Biochemist: A glutamate on a target helix meets both chains of the starting antibody Fv. The target is a DUF5082 domain-containing protein from Rummeliibacillus.

Target: MSLAYYYALLREKQEQLRRLQACSNQLHLHQQEFIEYESNITQPTLSSKTWQGVLATKFDQTRHEQMLTKYRELDGQQFNSVYTVIAEKMSSLQSEISAIKEIIRSLEAARAAERAKSK

Starting Fv: VH: QVQLVETGGGLVQPGGSLRLSCEASEISFSDFLLTWVRQAPGKGLEWVSLISADGSSSLSDSLKGRFTVSRDNSKNTMNLEMNSLRAGDTAVYYCARAKNEYTDGLAVWGQGTTVTVSS VL: AIQLTQSPSSLSASVGDRVTITCQATHDTTNQLNWYQQKPGKAPKLLIYDADMLLTGVPSRFSGSGFGTTFTFTISSLQPEDIATYFCHQNYDDISIFGPGTKVEIK

Backbone model:
């Protein structure tokens, strides 16, 4: 395989990694929106000033606990699963890039040695 | 053995013009990225211009309209035409060539030529 | 606007010390960042290209790492001949830029 081939492969893998990092950054922005929405689910809190509405207070606690629990399950399970897939792919690409760089170093060293001999 | 030689530096008055040349020996400019880099006394490295293997060129924004870069692969030369010179253009000007046709790390440098803009 | 910063701007260390320099880019370059050594009165010398690729003939005590926007240059055991200013550099989209440099001195 030629130097031209491995440099082309290196650029392809680097571009794949760049795109994956951009995807990860976008996912972080969407997760922040979920975190902000979680805060909105816990607000507004029914006031204790409506104490004649004891049932309303009990309903508000149930609403908070049930909605917050389900919202946290979505955030924790779905985002972590996607992050795991992204992290594994990024790690694989980084390993491929490292291996390609080692091949390039070896080929460049051989090319330099041949030039020294011919002169 | 000196592989790149810059010429054309000197003392010039503000508003004056100079043409710098960089000539390669024992190495080729063809298919390589070429760069002009300058360094004012006591300061860091500042990019001036580059010219790609395909002949497309770029200059630092602050120098557009005053400086022009060109290459002549048959003569193994690169030129920098500098017009409307100012005191801030006083520097050592280096030419440099990329390591190989696939990377842009500047592995080959000249000794530099000094440009002094003073009344 | 594309920019490179370096930290620290200067450092002083003893012979044998590990020295680390950081370069920050405003633009994601993947691993296309280069490191140069410049001694007073001399042209810059390329040490490392593409973040971690050591140029032939450069001592193995020099190394680089990084990806994206943060890059690290390391001298594992500082030697007296390593007194110099070190610059990071990138090309992107026909724009070239150098970091401001880090001056390395011996205590």
């Amino acid at each position: 395989m030629s130097l031209a081939y491995y440099y082309a492969l290196l650029r392809e893998k680097q571009e794949q990694l760049r795109r994956l990092q951009a995807c990860s950054n976008q996912l972080h922005l969407h997760q922040q929106e979920f975190i902000e929405y979680e805060s909105n689910i816990t607000q507004p809190t029914l006031s204790s000033k409506t104490w004649q509405g004891v049932l309303a207070t009990k309903f508000d606690q149930t609403r908070h606990e049930q909605m917050l629990t389900k919202y946290r399950e979505l955030d924790g399970q779905q985002f972590n699963s996607v992050y795991t897939v992204i992290a594994e792919k990024m790690s694989s690409l980084q390993s491929e890039i490292s291996a390609i760089k080692e091949i390039i170093r070896s080929l460049e060293a051989a090319r330099a040695a041949e030039r020294a001999k011919s002169k | 053995q000196v592989q790149l030689v810059e010429t054309g530096g000197g003392l010039v008055q503000p508003g004056g013009s100079l043409r710098l040349s960089c000539e390669a020996s024992e190495i080729s400019f063809s298919d390589f990225l070429l760069t002009w880099v300058r360094q004012a006394p006591g300061k860091g490295l500042e990019w001036v211009s580059l010219i790609s293997a395909d002949g497309s060129s770029s200059l630092s924004d602050s120098l557009k309209g005053r400086f022009t870069v060109s290459r002549d692969n048959s003569k193994n030369t690169m030129n920098l035409e500098m017009n409307s010179l100012r005191a801030g253009d006083t520097a050592v000007y280096y030419c440099a060539r990329a390591k190989n046709e696939y990377t842009d790390g500047l592995a080959v440098w000249g000794q530099g030529t000094t440009v002094t803009v003073s009344s | 606007a594309i920019q490179l910063t370096q930290s620290p701007s200067s450092l002083s260390a003893s012979v044998g010390d590990r020295v680390t320099i950081t370069c920050q880019a405003t633009h994601d370059t993947t691993n296309q960042l280069n490191w140069y050594q410049q001694k007073p009165g001399k042209a810059p010398k390329l040490l490392i290209y593409d973040a971690d690729m050591l140029l032939t003939g450069v001592p193995s005590r020099f190394s680089g790492s990084g990806f994206g926007t943060t890059f690290t240059f390391t001298i594992s055991s500082l030697q007296p001949e390593d007194i110099a200013t070190y610059f990071c550099h990138q090309n992107y989209d026909d724009i070239s830029i150098f970091g401001p440099g880090t001056k390395v001195e011996i205590k």

How do they fit together?

Structural biologist: Numbering sequentially along each chain, that glutamate is target E108. It forms a salt bridge with heavy-chain K99 and hydrogen bonds with heavy-chain N100 and light-chain Y49. Nearby, heavy-chain Y102 and T103 rest against target Y7. All structures and binding effects here are computed, so treat them as plausible estimates rather than measurements.

Biochemist: What does light-chain Y49K do?

Structural biologist: It is expected to reduce affinity. The framework tyrosine hydrogen-bonds to target E108, whereas the lysine variant cannot be placed reliably. Lysine complements the charge, but presumably lacks the ring's shape and rigidity.

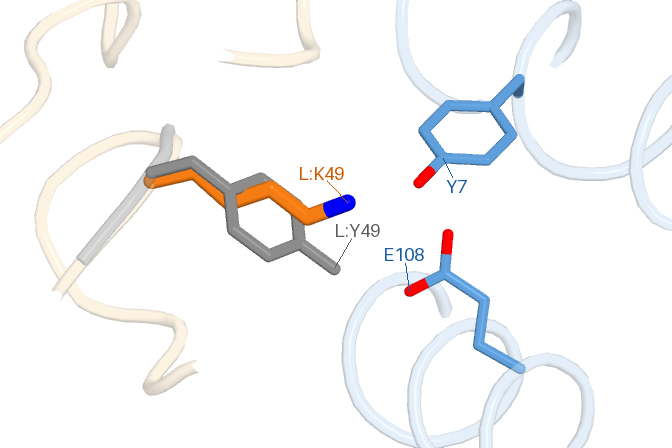
Light-chain Y49K beside target Y7 and E108, with the old side chain gray, the new one orange and target residues blue. Throughout, dashed lines are the polar contacts of just the one model drawn; some don't hold up in repeat predictions, and the text doesn't count them.

Biochemist: And light-chain Y49R+D52G?

Structural biologist: The pair is predicted to be harmful. It removes both the tyrosine's bond to target E108 and the CDR-L2 aspartate's salt bridge to target K101. No dependable binding arrangement emerges, and neither mutation can be blamed alone.

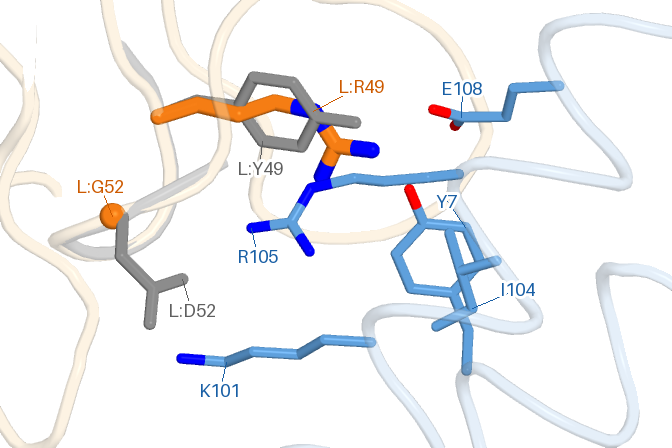
Light-chain Y49R+D52G with target Y7, K101, R105 and E108.

Biochemist: What about light-chain M53S?

Structural biologist: It is predicted to be harmless, but offers no gain, so the starting design remains the parent. This CDR-L2 methionine lies against target K101 and R105. Serine only grazes K101, and light-chain Y49 loses its bond to target E108. The contacts don't explain why those losses are tolerated.

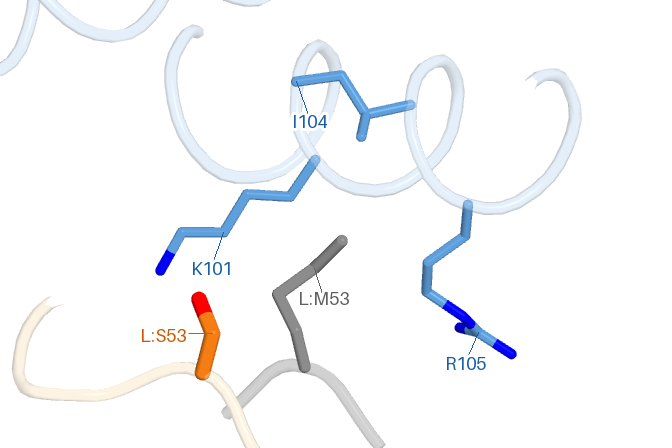
Light-chain M53S with target K101, I104 and R105.

Biochemist: How does heavy-chain E101I fare?

Structural biologist: Reduced affinity is expected. The CDR-H3 glutamate forms a salt bridge with target R111, which isoleucine cannot make. That may be the cost, although the variant's placement is too uncertain to tell.

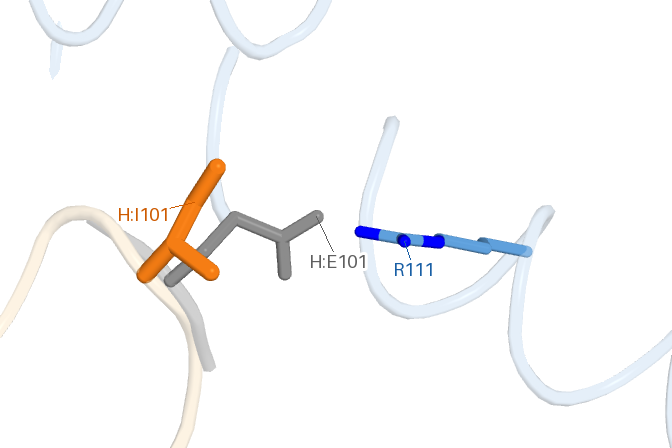
Heavy-chain E101I beside target R111.

Biochemist: And heavy-chain S56R, in CDR-H2?

Structural biologist: That is predicted to be helpful, and the variant becomes the parent. Neither serine nor arginine touches the target consistently. Elsewhere, light-chain D28 comes to rest against target R18, but any link to the mutation would be indirect.

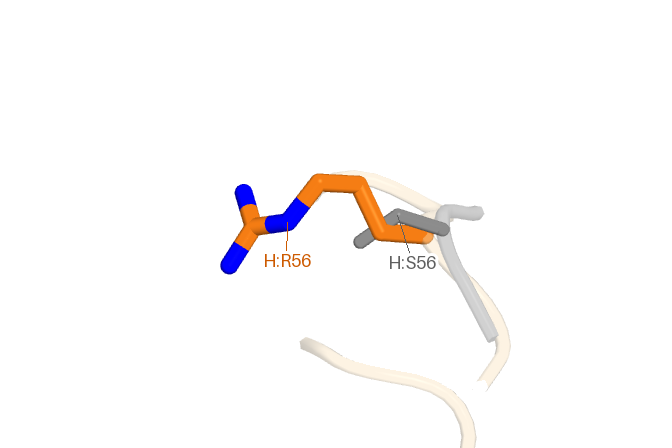
Heavy-chain S56R, with no target residue near enough to draw.

Biochemist: What happens with heavy-chain N100K?

Structural biologist: It is expected to reduce affinity sharply. The CDR-H3 asparagine hydrogen-bonds to target E108, and with lysine there is no convincing model of the complex. A short amide probably fits where a long, charged chain does not.

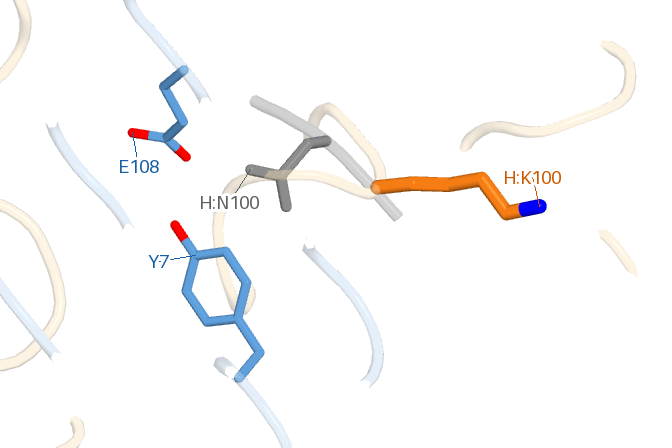
Heavy-chain N100K with target Y7 and E108.

Biochemist: What about light-chain N31Y?

Structural biologist: It is predicted to be very harmful. In the parent, this CDR-L1 asparagine sits against target Q14 and hydrogen-bonds to it. The variant has no trustworthy placement, perhaps because the ring is too bulky here.

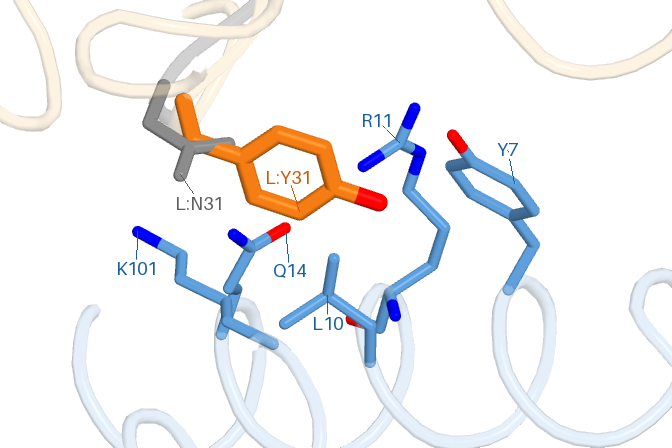
Light-chain N31Y with target L10, R11 and Q14.

Biochemist: And heavy-chain K99Y?

Structural biologist: This mutation is expected to enhance affinity, and it joins heavy-chain S56R in the parent. The CDR-H3 lysine's salt bridge to target E108 gives way to a tyrosine lying against that glutamate. Meanwhile, light-chain D50 gains a hydrogen bond to target Q14, plus a salt bridge and a backbone hydrogen bond to target K101. The ring may help seat the neighboring light chain.

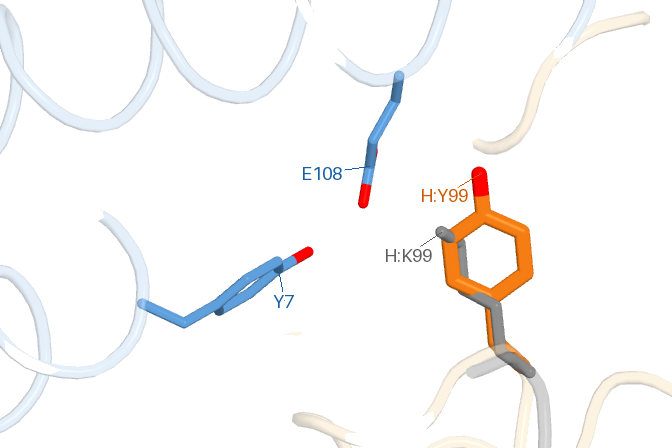
Heavy-chain K99Y with target Y7 and E108.

Biochemist: What does light-chain D50N do?

Structural biologist: It is predicted to be harmful. By now this CDR-L2 aspartate forms salt bridges with target R11 and K101, alongside those hydrogen bonds. Asparagine merely brushes target Y7 and L10, and light-chain Q32 loses contact with target R11. Since the two side chains are similar in size, the missing charge is the likely cause.

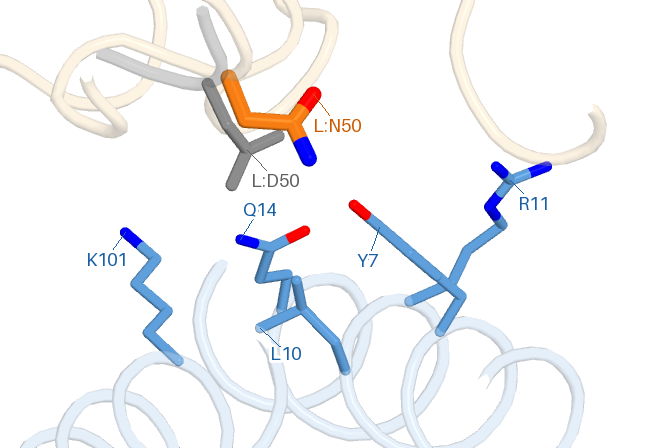
Light-chain D50N with target Y7, L10, R11, Q14 and K101.

Biochemist: How about light-chain Y49F+D50P?

Structural biologist: Together they are expected to reduce affinity greatly. Phenylalanine still leans on target Y7 but lacks the hydroxyl that bonds to Y7 and E108, while proline keeps none of the aspartate's contacts. The antibody shifts: heavy-chain Y102 loses a backbone hydrogen bond to target R11, and light-chain T30 leaves target Q14 and R18. The hydroxyl's own contribution cannot be separated out.

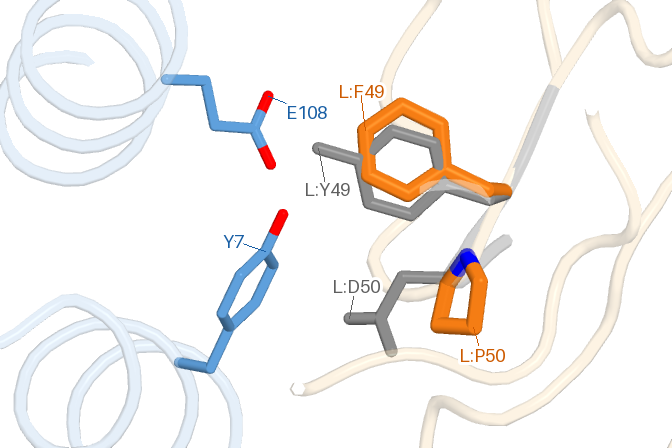
Light-chain Y49F+D50P with target Y7 and E108.

Biochemist: And light-chain D93N?

Structural biologist: Affinity is expected to stay about the same, and the parent is kept. Neither residue makes lasting contact from this CDR-L3 position, which probably explains why the charge matters little.

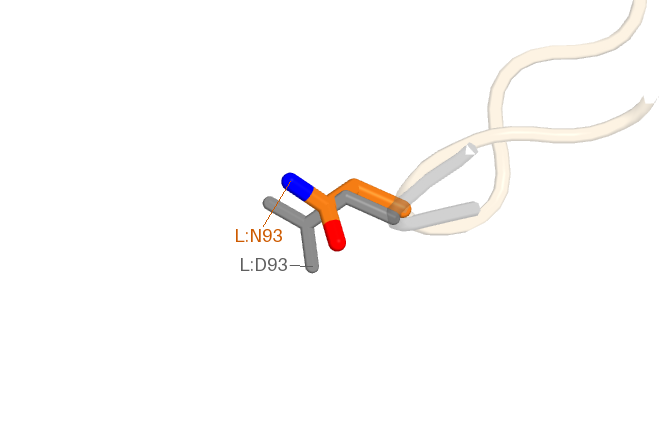
Light-chain D93N, with no target residue within drawing range.

Biochemist: What comes of light-chain Y49V+D50Y?

Structural biologist: The combination is predicted to be highly harmful. Valine gives up the original tyrosine's contacts with target Y7 and E108. The new tyrosine lies against target Y7, L10 and Q14, but the aspartate's salt bridges and hydrogen bonds disappear. Light-chain Q32 and M53 also lose touch with target R11 and R105, respectively. The added packing apparently cannot cover the combined losses.

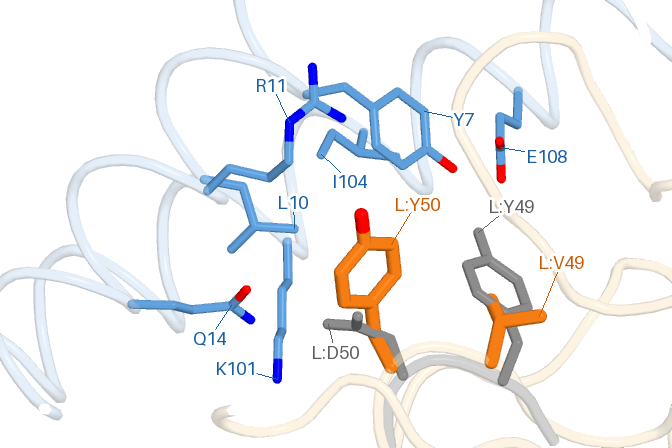
Light-chain Y49V+D50Y with target Y7, L10, R11, Q14, K101 and E108.

Biochemist: What about heavy-chain N100L?

Structural biologist: A large reduction in affinity is expected. In this parent, the asparagine hydrogen-bonds to target Y7 and E108. Leucine is roughly as big but cannot make those bonds, and the variant has no reliable docking. Taken with the lysine variant, this suggests that both polarity and length matter.

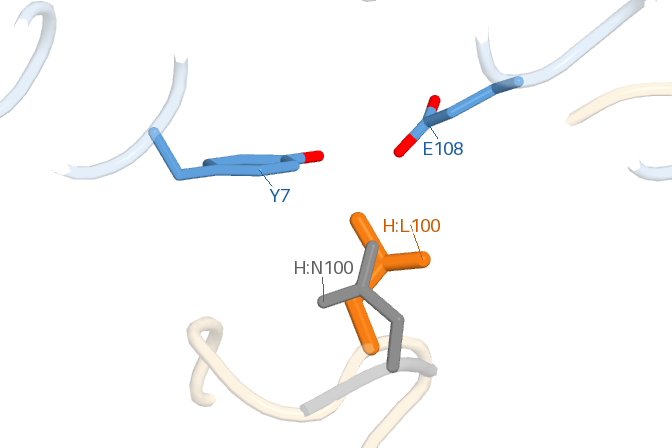
Heavy-chain N100L with target Y7 and E108.

Biochemist: And heavy-chain G105A + light-chain A51T?

Structural biologist: The pair is predicted to be helpful and is carried forward. These CDR-H3 and CDR-L2 positions make no persistent target contact before or after. Light-chain F67, in the framework, gains contact with target M90 while leaving Q14 and R18, and light-chain N31 loses its hydrogen bond to target Q14. The mutations may adjust loop shape, but neither can be credited alone.

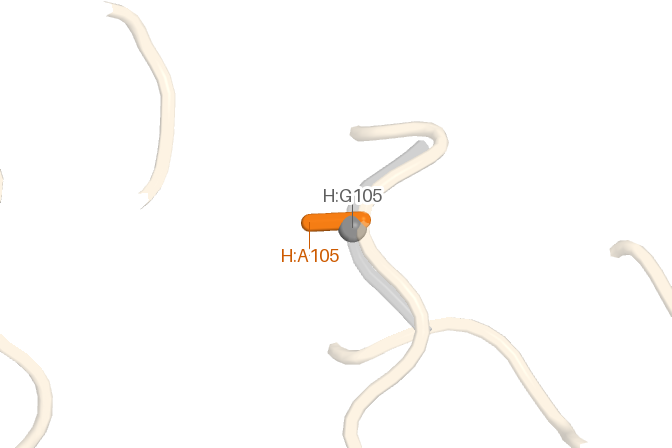
Heavy-chain G105A, with no target residue close enough to show.

Biochemist: Which design is best overall?

Structural biologist: The one carrying heavy-chain S56R+K99Y+G105A and light-chain A51T. These mutations are expected to enhance affinity greatly over the start, though the predicted interface is only moderately confident.

Final Fv: VH: QVQLVETGGGLVQPGGSLRLSCEASEISFSDFLLTWVRQAPGKGLEWVSLISADGRSSLSDSLKGRFTVSRDNSKNTMNLEMNSLRAGDTAVYYCARAYNEYTDALAVWGQGTTVTVSS VL: AIQLTQSPSSLSASVGDRVTITCQATHDTTNQLNWYQQKPGKAPKLLIYDTDMLLTGVPSRFSGSGFGTTFTFTISSLQPEDIATYFCHQNYDDISIFGPGTKVEIK

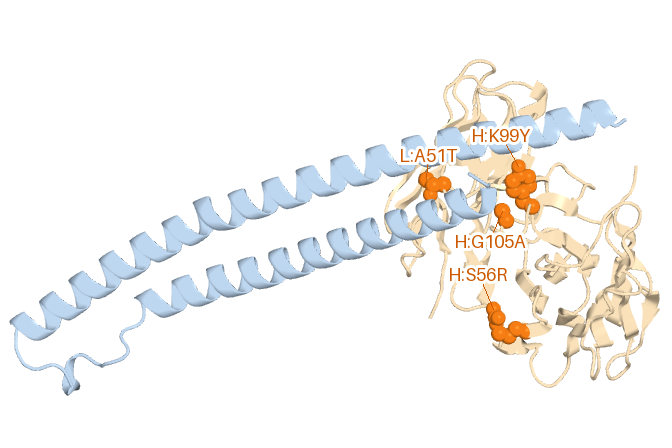
The whole final complex, with the target pale blue, the binder pale orange and side chains that differ from the start as orange spheres.

Biochemist: So what does this target want from a binder?

Structural biologist: Around target Y7 and E108, the predictions favor neutral hydrogen-bonding side chains: tyrosines at heavy-chain 99 and light-chain 49, and asparagine at heavy-chain 100. Lysine does worse at each, despite the glutamate's charge. Opposite the target's basic residues they favor acids, with light-chain D50 bridging target R11 and K101. Heavy-chain E101 is also preferred to isoleucine, although its initial salt bridge is absent from the final interface.

Heavy-chain Y102 and light-chain F67 supply aromatic packing, but no variant tests them. The predictions argue against tyrosine at light-chain 31, leucine at heavy-chain 100 and removing the charge at light-chain 50. They leave latitude at light-chain 53 and 93, and suggest that loop positions away from direct contact can also help.